User: The target is a ribonucleoside-diphosphate reductase from a marine sediment metagenome.

Target sequence: MASKTVRPKVTTGSTIRKVTGCGKLYVTVNRDNNGRNPIEVLARLGKAGGCTHCQNEALTRAITMGLKYGAPAQEFVDELIGLQCPSPSMWPEAERTLSCPDAIAQALKECMNEDNKV

Starting antibody Fv, numbered sequentially along each chain: VH: EVQLQESGPGLVKPSETLSLTCTVSGDSISLYDNNWIRQPPGRALEWMGYINTLGGTAYSLSLRSRITISRDTSKNQYSLRLSSVTAADTAMYYCALRDRQMNAMVYWGQGTTVTVSS VL: DIVLTQSPSSLSASVGDRVTITCRASESLYDGIVNDLHWFQQKPGKAPKLLIYLNSNLFSGVPSRFSGSGSGTDFTLTISSLQPEDFATYYCQQTHGYPWTFGQGTKLEIK

The two are predicted to dock like this:
């Protein structure tokens, strides 16, 4: 059985906003002690209530558990990117999200590329 | 410190293409949304569009058919092309960098005046 | 398009005065977490400078006499003790919805 990574008491992370068909989704990706590997994903939807909130929380808790057991973050991006729901946010195309899971995947991917930011 | 400088012709004939370049020093343009904003004489500032950190573009709908924003990250430059100009396109043109965490235009160029006249 | 209406369009005030400028949006700029409203100062012949981002956050290097308040559709920029260098035009901007738009400006003149 793979050992679980212990979450440090103080983490470094980024919050990325994504516009979705359900509202603005704030995705936080926190990193381990060396600041390199994502270990925690949180998502907060600006609109309160509903099953969408619960499902996003469940998804991000599952991703977080996988990350803490050593799953590569890119594997979650690959599984979730491009997932379609009935209410996508299509415009502008450069900011397109096809679903909340797609938006979470996009945010995770962006955070993995943030080593260019000072 | 981050500095931006607009350059390009100050006079453009009607029906021709307005072309400007923003040269950035002090940080990489790939870390920001790279915006163009204009201000016609005596009028409000108008957001024109941007190229984002991933190279995707978003344009104001009123300009979408005539505008192209592109970048050259190796030169740390990005550019504006606005085709089929008229006298209504006479304005002060600014380049500006948007920080995605602040969601605001944190660095601006000094601006360059473009006059559209026969 | 989201219309931002600033009040007043111009005003005169003396050094040391408390000045307030309002920005009213045609629809709410609150997304459930933040207000996507920013304040800029523009002096004649110069580029705008960011003062306040996301309604209430003071940008680095901006004097603490500047503050922002409000929520939803009604926002206020306050200068607690006006200084001679505060002569400028002030703009609000929203980045809540596309296209991003600016207010028409408020010209502040020092008596």
């Amino acid at each position: 059985m793979a050992s679980k990574t212990v979450r440090p008491k103080v983490t470094t992370g980024s919050t990325i906003r994504k516009v979705t068909g359900c509202g603005k989704l704030y995705v936080t990706v926190n990193r381990d002690n060396n600041g390199r590997n994502p270990i925690e994903v949180l998502a907060r939807l600006g609109k309160a209530g509903g099953c969408t909130h619960c499902q996003n929380e469940a998804l991000t808790r599952a991703i977080t558990m996988g990350l803490k057991y050593g799953a590569p973050a890119q594997e979650f991006v690959d599984e979730l990117i491009g997932l379609q729901c009935p209410s996508p946010s299509m415009w502008p195309e450069a900011e397109r999200t096809l679903s909340c899971p797609d938006a979470i995947a996009q945010a995770l991917k962006e955070c993995m590329n943030e080593d260019n930011k000072v | 410190e981050v500095q931006l400088q607009e350059s390009g012709p100050g006079l453009v004939k009607p029906s021709e293409t307005l072309s400007l370049t923003c040269t950035v020093s002090g940080d990489s343009i790939s870390l920001y949304d790279n915006n163009w904003i204009r201000q016609p004489p005596g009028r409000a500032l108008e957001w024109m569009g941007y190229i984002n950190t991933l190279g995707g573009t978003a344009y104001s709908l009123s300009l979408r058919s005539r505008i192209t924003i592109s970048r050259d990250t190796s030169k740390n430059q990005y550019s504006l092309r606005l085709s089929s100009v008229t006298a209504a396109d006479t304005a002060m043109y600014y380049c500006a960098l948007r920080d995605r965490q602040m969601n605001a235009m944190v660095y601006w160029g000094q601006g360059t005046t473009v006059t559209v006249s026969s | 398009d989201i219309v931002l209406t600033q009040s007043p369009s111009s005003l005169s005030a003396s050094v040391g005065d408390r000045v307030t400028i309002t920005c009213r949006a045609s629809e709410s700029l609150y997304d459930g977490i933040v207000n996507d409203l920013h304040w800029f100062q523009q002096k004649p012949g110069k580029a705008p400078k960011l003062l306040i981002y996301l309604n209430s956050n003071l940008f680095s290097g901006v004097p603490s006499r500047f503050s922002g308040s409000g929520s939803g559709t009604d926002f206020t920029l306050t200068i607690s003790s006006l200084q001679p260098e505060d002569f400028a035009t002030y703009y609000c901007q929203q980045t809540h919805g596309y296209p991003w738009t600016f207010g028409q400006g408020t010209k502040l003149e020092i008596k």

Expert: All structures and binding effects here are computed, not measured.

User: Light-chain T95 grazes target R17 and K24. Suppose T95W is introduced: what happens to binding?

Expert: It likely improves, making this the incumbent. W95's backbone hydrogen-bonds to R17, and the pose shifts, bringing heavy-chain Y50 and N52 against target A94 while some bonds to target E95 break. The bulky ring may favor this new seating.

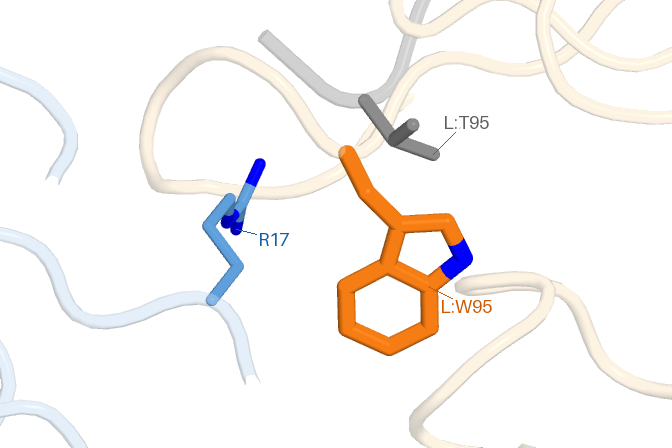
Light-chain T95W beside target R17, with the old side chain gray, the new one orange and target residues blue. Each close-up shows one of several predicted models, with close polar atoms joined by dashes; the text counts only contacts that most of the models share.

User: Light-chain I33 rests on target Y26, R44 and G46, while W95 and H96 bond to target R17 and K24. Does the binder attach better after I33F, W95T and H96T?

Expert: No, less well, by prediction. F33 adds target L45, but the R17 bond and one K24 bond disappear, and the pose shifts away from A94. Undoing the tryptophan may contribute.

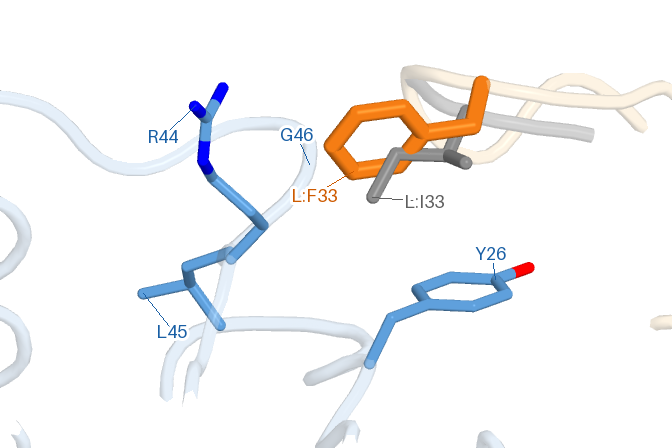
Light-chain I33F with target Y26, R44, L45 and G46.

User: Heavy-chain L31 lies against target E114. Is binding better or worse after L31I?

Expert: Neither, it should be similar. I31 keeps E114 and adds target K117, so either greasy shape seems acceptable. The incumbent stays.

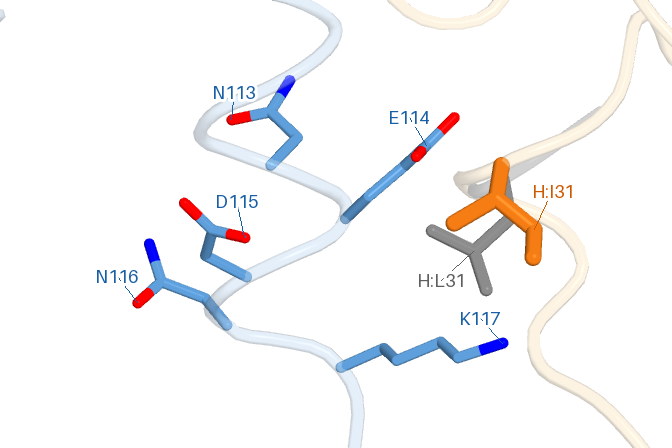
Heavy-chain L31I near target E114 and K117.

User: Light-chain G32 just brushes target R44 and G46. Suppose it becomes leucine, G32L?

Expert: Binding probably weakens. L32 meets target G46 and K47, so contact isn't lacking. The loop may need glycine's flexibility.

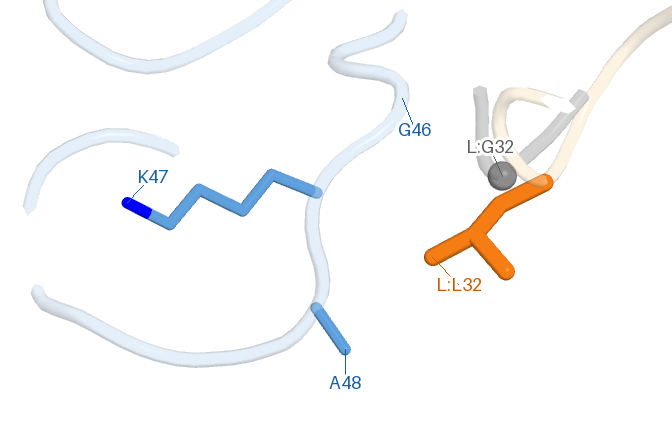
Light-chain G32L with target G46, K47 and A48.

User: Light-chain D31 touches target K24 and hydrogen-bonds to Y26, where I33 also sits. Do D31H and I33S improve attachment?

Expert: No, predicted binding is far worse, and the complex cannot be placed reliably. Removing both an acid beside a lysine and a hydrophobic contact may unseat this CDR-L1 loop.

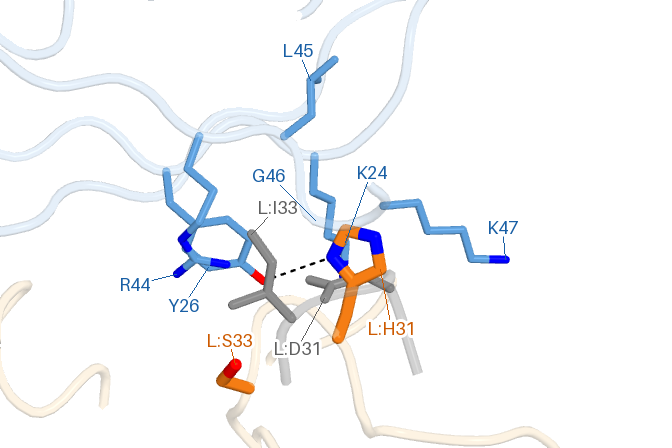
Light-chain D31H and I33S near target K24, Y26 and R44.

User: Heavy-chain G26 has no lasting target contact. Better or worse after G26L?

Expert: Neither, as modelled. L26 finds no steady partner either, which probably explains it.

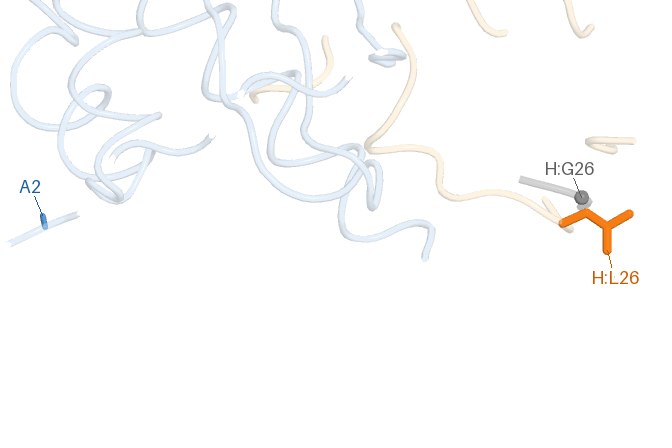
Heavy-chain G26L with target A2.

User: Light-chain D31, I33 and V34 all touch target Y26. What if D31N, I33P and V34T come in together?

Expert: Binding likely weakens greatly, again with no trustworthy pose. The acid and two hydrophobic side chains change at once, and proline may distort the loop, so no single swap can be blamed.

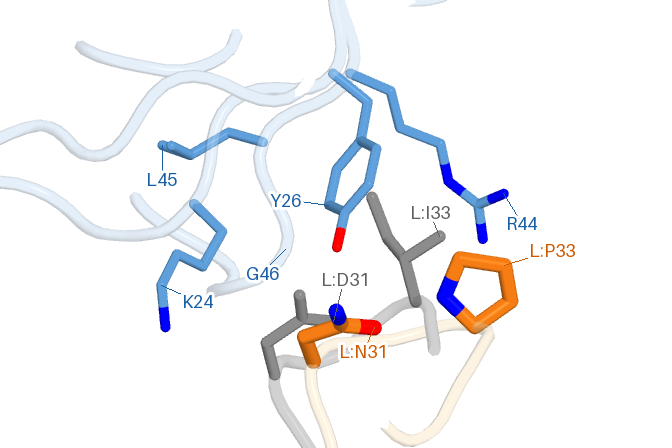
Light-chain D31N and I33P laid onto the earlier pose, near target K24, Y26 and R44.

User: Heavy-chain L31 touches target E114. Heavy-chain R100 touches target I16, bonds to R17's backbone and salt-bridges E110. Is attachment better with L31E and R100A?

Expert: No, it is predicted to be poorer. E31 puts a negative charge beside E114, and A100 only skims target T15. Repulsion, lost contacts or both could be responsible.

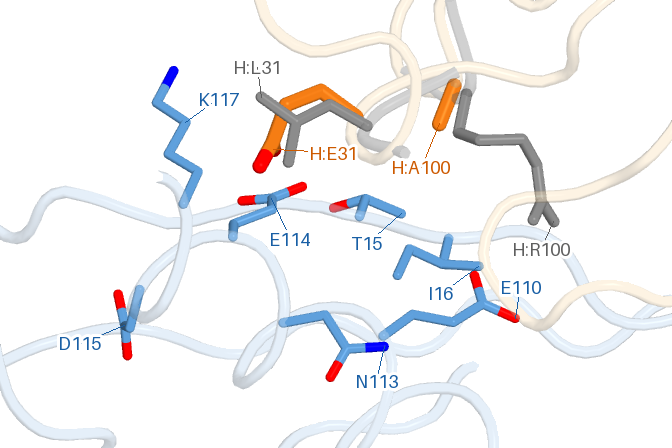
Heavy-chain L31E and R100A near target I16, E110 and E114.

User: Heavy-chain Y50 leans on target A94 and hydrogen-bonds to E95. Better or worse after Y50D?

Expert: Neither, it should be similar. D50 hardly reaches A94, but heavy-chain T57 gains a backbone bond with target E93, perhaps compensating. The incumbent keeps Y50.

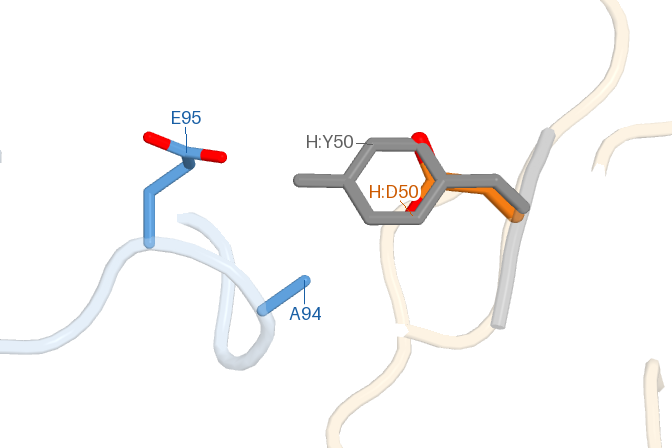
Heavy-chain Y50D with target A94 and E95.

User: Heavy-chain L31 and Q101 touch target E114 and S14, and light-chain G32 brushes target G46. Suppose heavy-chain L31N and Q101N join light-chain G32L?

Expert: Binding probably weakens. N31 moves to target K117, N101 bonds to target T15's backbone, and L32 again meets G46 and K47. G32L was unfavorable alone and may account for this.

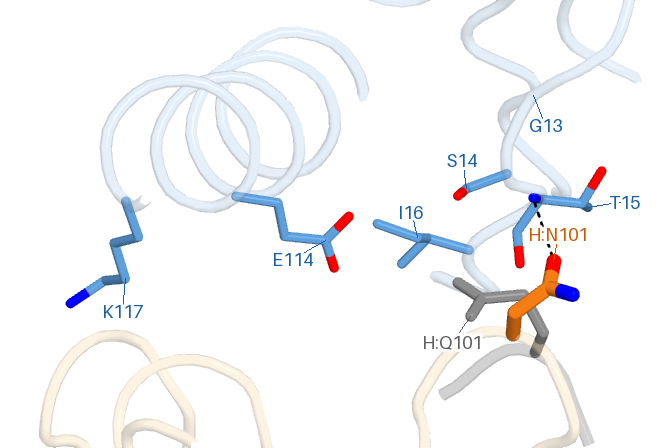
Heavy-chain Q101N near target S14, T15 and E114.

User: Heavy-chain L54 lies on the target helix at Q106, K109 and E110, and heavy-chain N103 grazes target R17. Do L54F and N103S help attachment?

Expert: No, the prediction is worse. S103 hydrogen-bonds to R17, but F54 retains only E110, and heavy-chain Y50 and N52 leave target A94. The lost packing may outweigh the new bonds.

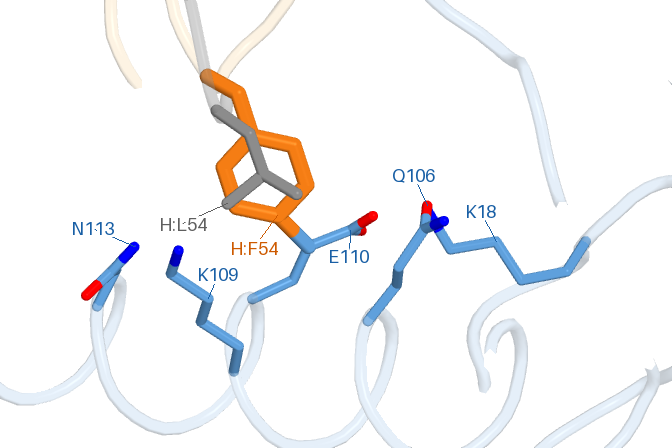
Heavy-chain L54F near target Q106, K109 and E110.

User: Heavy-chain Q101 touches target S14, and light-chain W95's backbone bonds to target R17. Better or worse after Q101T and W95N?

Expert: Worse, the model suggests. Both contacts survive, but packing on target A94 goes, as does heavy-chain R98's salt bridge to target E95. This hints that tryptophan's bulk matters more than its backbone bond, though Q101T may contribute.

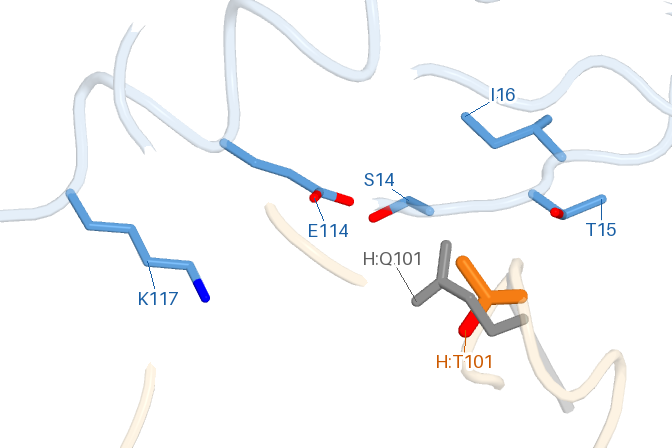
Heavy-chain Q101T near target S14, T15 and E114.

User: Heavy-chain N103 grazes target R17, and M105 has no steady contact. Suppose N103L and M105F are introduced?

Expert: Probably little changes, so neither is kept. L103 settles against R17 and F105 finds no partner. Losing heavy-chain R98's bridge to target E95 may offset any gain.

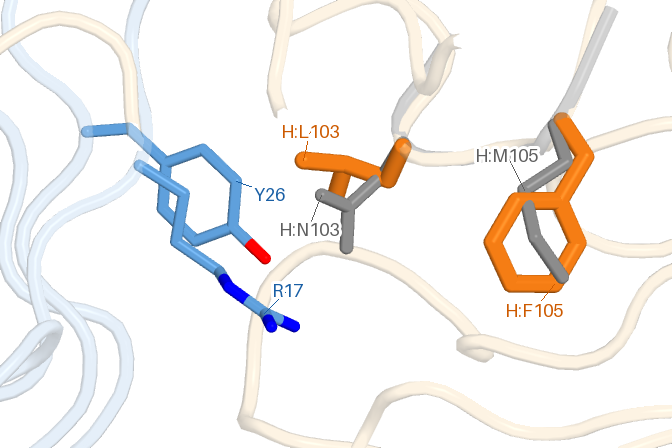
Heavy-chain N103L and M105F with target R17 and Y26.

User: Heavy-chain N52 touches target A94 and bonds to its backbone, and light-chain D36 salt-bridges target R17. Does the binder attach better after N52S and D36T?

Expert: Yes, it is predicted to, and both swaps enter the incumbent. S52 only brushes A94, and T36 only brushes target R17 and Y26. The contacts don't explain the gain, since two polar interactions vanish.

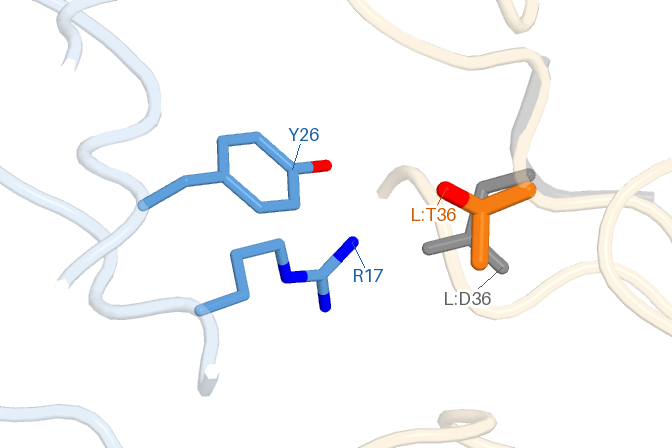
Light-chain D36T with target R17 and Y26.

User: Heavy-chain T57 bonds to target E93 and A94, while heavy-chain R100 engages target I16, R17 and E110. Better or worse after T57L and R100I?

Expert: Neither, it should be similar. L57 preserves the backbone bonds, and I100 packs against I16 and E110. Hydrophobic contact may replace arginine's salt bridge, while removing a positive charge near target K18. The incumbent stands.

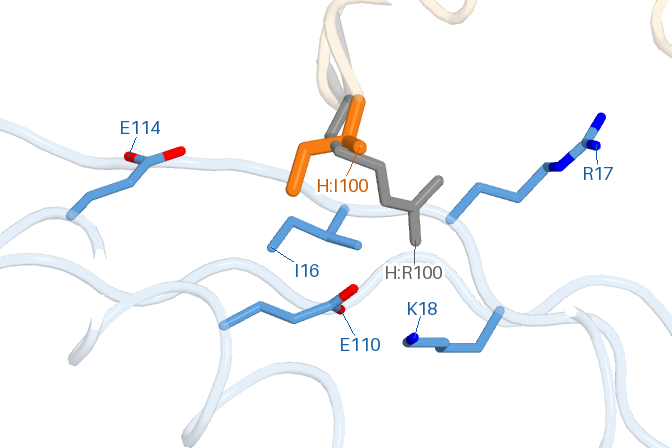
Heavy-chain R100I near target I16, K18 and E110.

User: Heavy-chain R100 has those same partners, and N103 still grazes target R17. What would R100L and N103Q do?

Expert: Probably very little, and neither is kept. L100 covers target I16 and E110, and Q103 hydrogen-bonds to R17, while heavy-chain R98 loses its bridge to target E95. Again, position 100 seems not to need a charge.

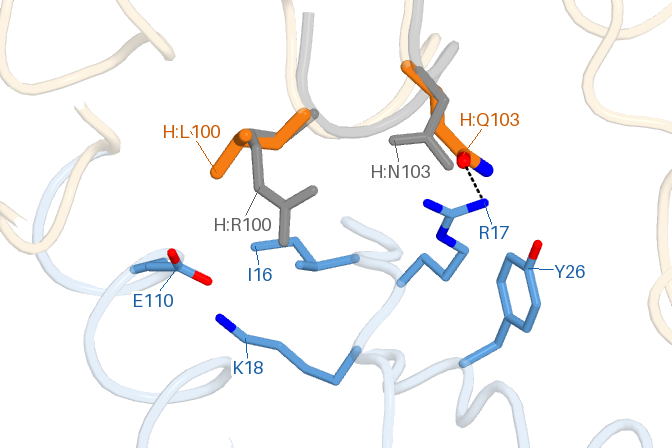
Heavy-chain R100L and N103Q near target I16, R17 and E110.

User: Heavy-chain G26 is free, L54 lies on target Q106, K109 and E110, and N103 grazes target R17. Is attachment better with G26A, L54W and N103L?

Expert: Yes, by prediction, and all three join the incumbent. W54 keeps those helix contacts, reaches target I81 and hydrogen-bonds to E110, which phenylalanine's ring cannot do. L103 rests on R17, A26 skims target V118, and neighboring heavy-chain D27 gains target K117 and V118. W54 is a plausible contributor, but no swap is isolated.

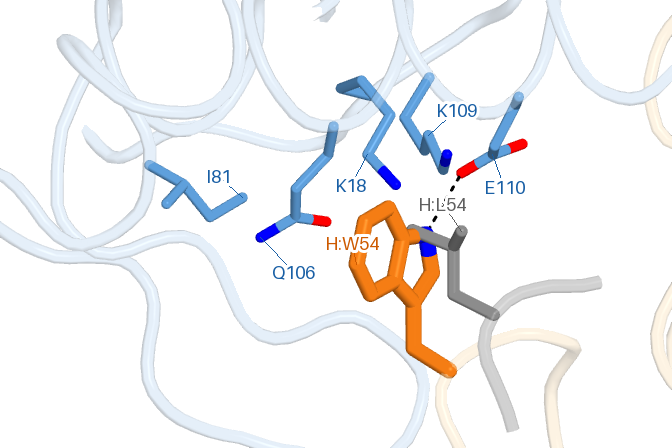
Heavy-chain L54W near target I81, Q106, K109 and E110.

User: Which design is best overall?

Expert: That incumbent, with a confidently modelled interface and far better predicted binding than the start. It carries heavy-chain G26A, N52S, L54W and N103L, and light-chain T95W and D36T.

Its sequence: VH: EVQLQESGPGLVKPSETLSLTCTVSADSISLYDNNWIRQPPGRALEWMGYISTWGGTAYSLSLRSRITISRDTSKNQYSLRLSSVTAADTAMYYCALRDRQMLAMVYWGQGTTVTVSS VL: DIVLTQSPSSLSASVGDRVTITCRASESLYDGIVNTLHWFQQKPGKAPKLLIYLNSNLFSGVPSRFSGSGSGTDFTLTISSLQPEDFATYYCQQWHGYPWTFGQGTKLEIK

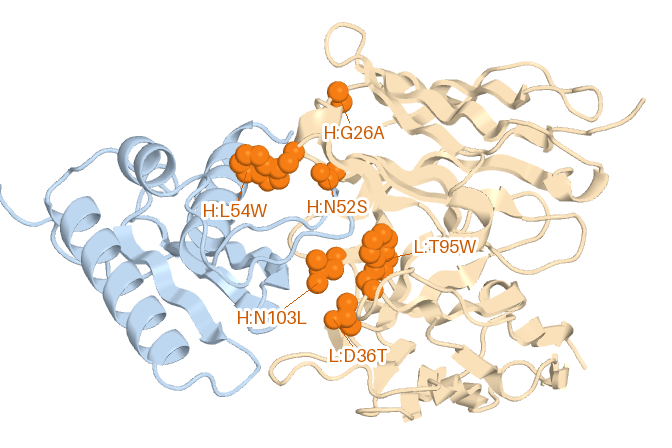
The final complex, with the target pale blue, the binder pale orange and side chains differing from the start as orange spheres.

User: What does this target want from a binder?

Expert: On the light chain, the predictions favor acidic D31 and hydrophobic I33 and V34 around target K24 and Y26, with glycine at 32. They also favor bulky W95 by target R17, the only swap to help on its own, next to H96, which bonds to K24.

On the heavy chain, they favor W54 against the target's Q106 to E110 helix, backbone bonds from position 57 to target E93 and A94, and a sizeable side chain at 100, arginine or aliphatic, over target I16 and E110. Heavy-chain S52 and light-chain T36, both small and polar, are supported only as a pair.

Above all, the predictions argue against replacing light-chain D31 and I33 together. Also avoid leucine at light-chain 32 and, less certainly, shrinking light-chain W95 or combining an acid at heavy-chain 31 with alanine at 100.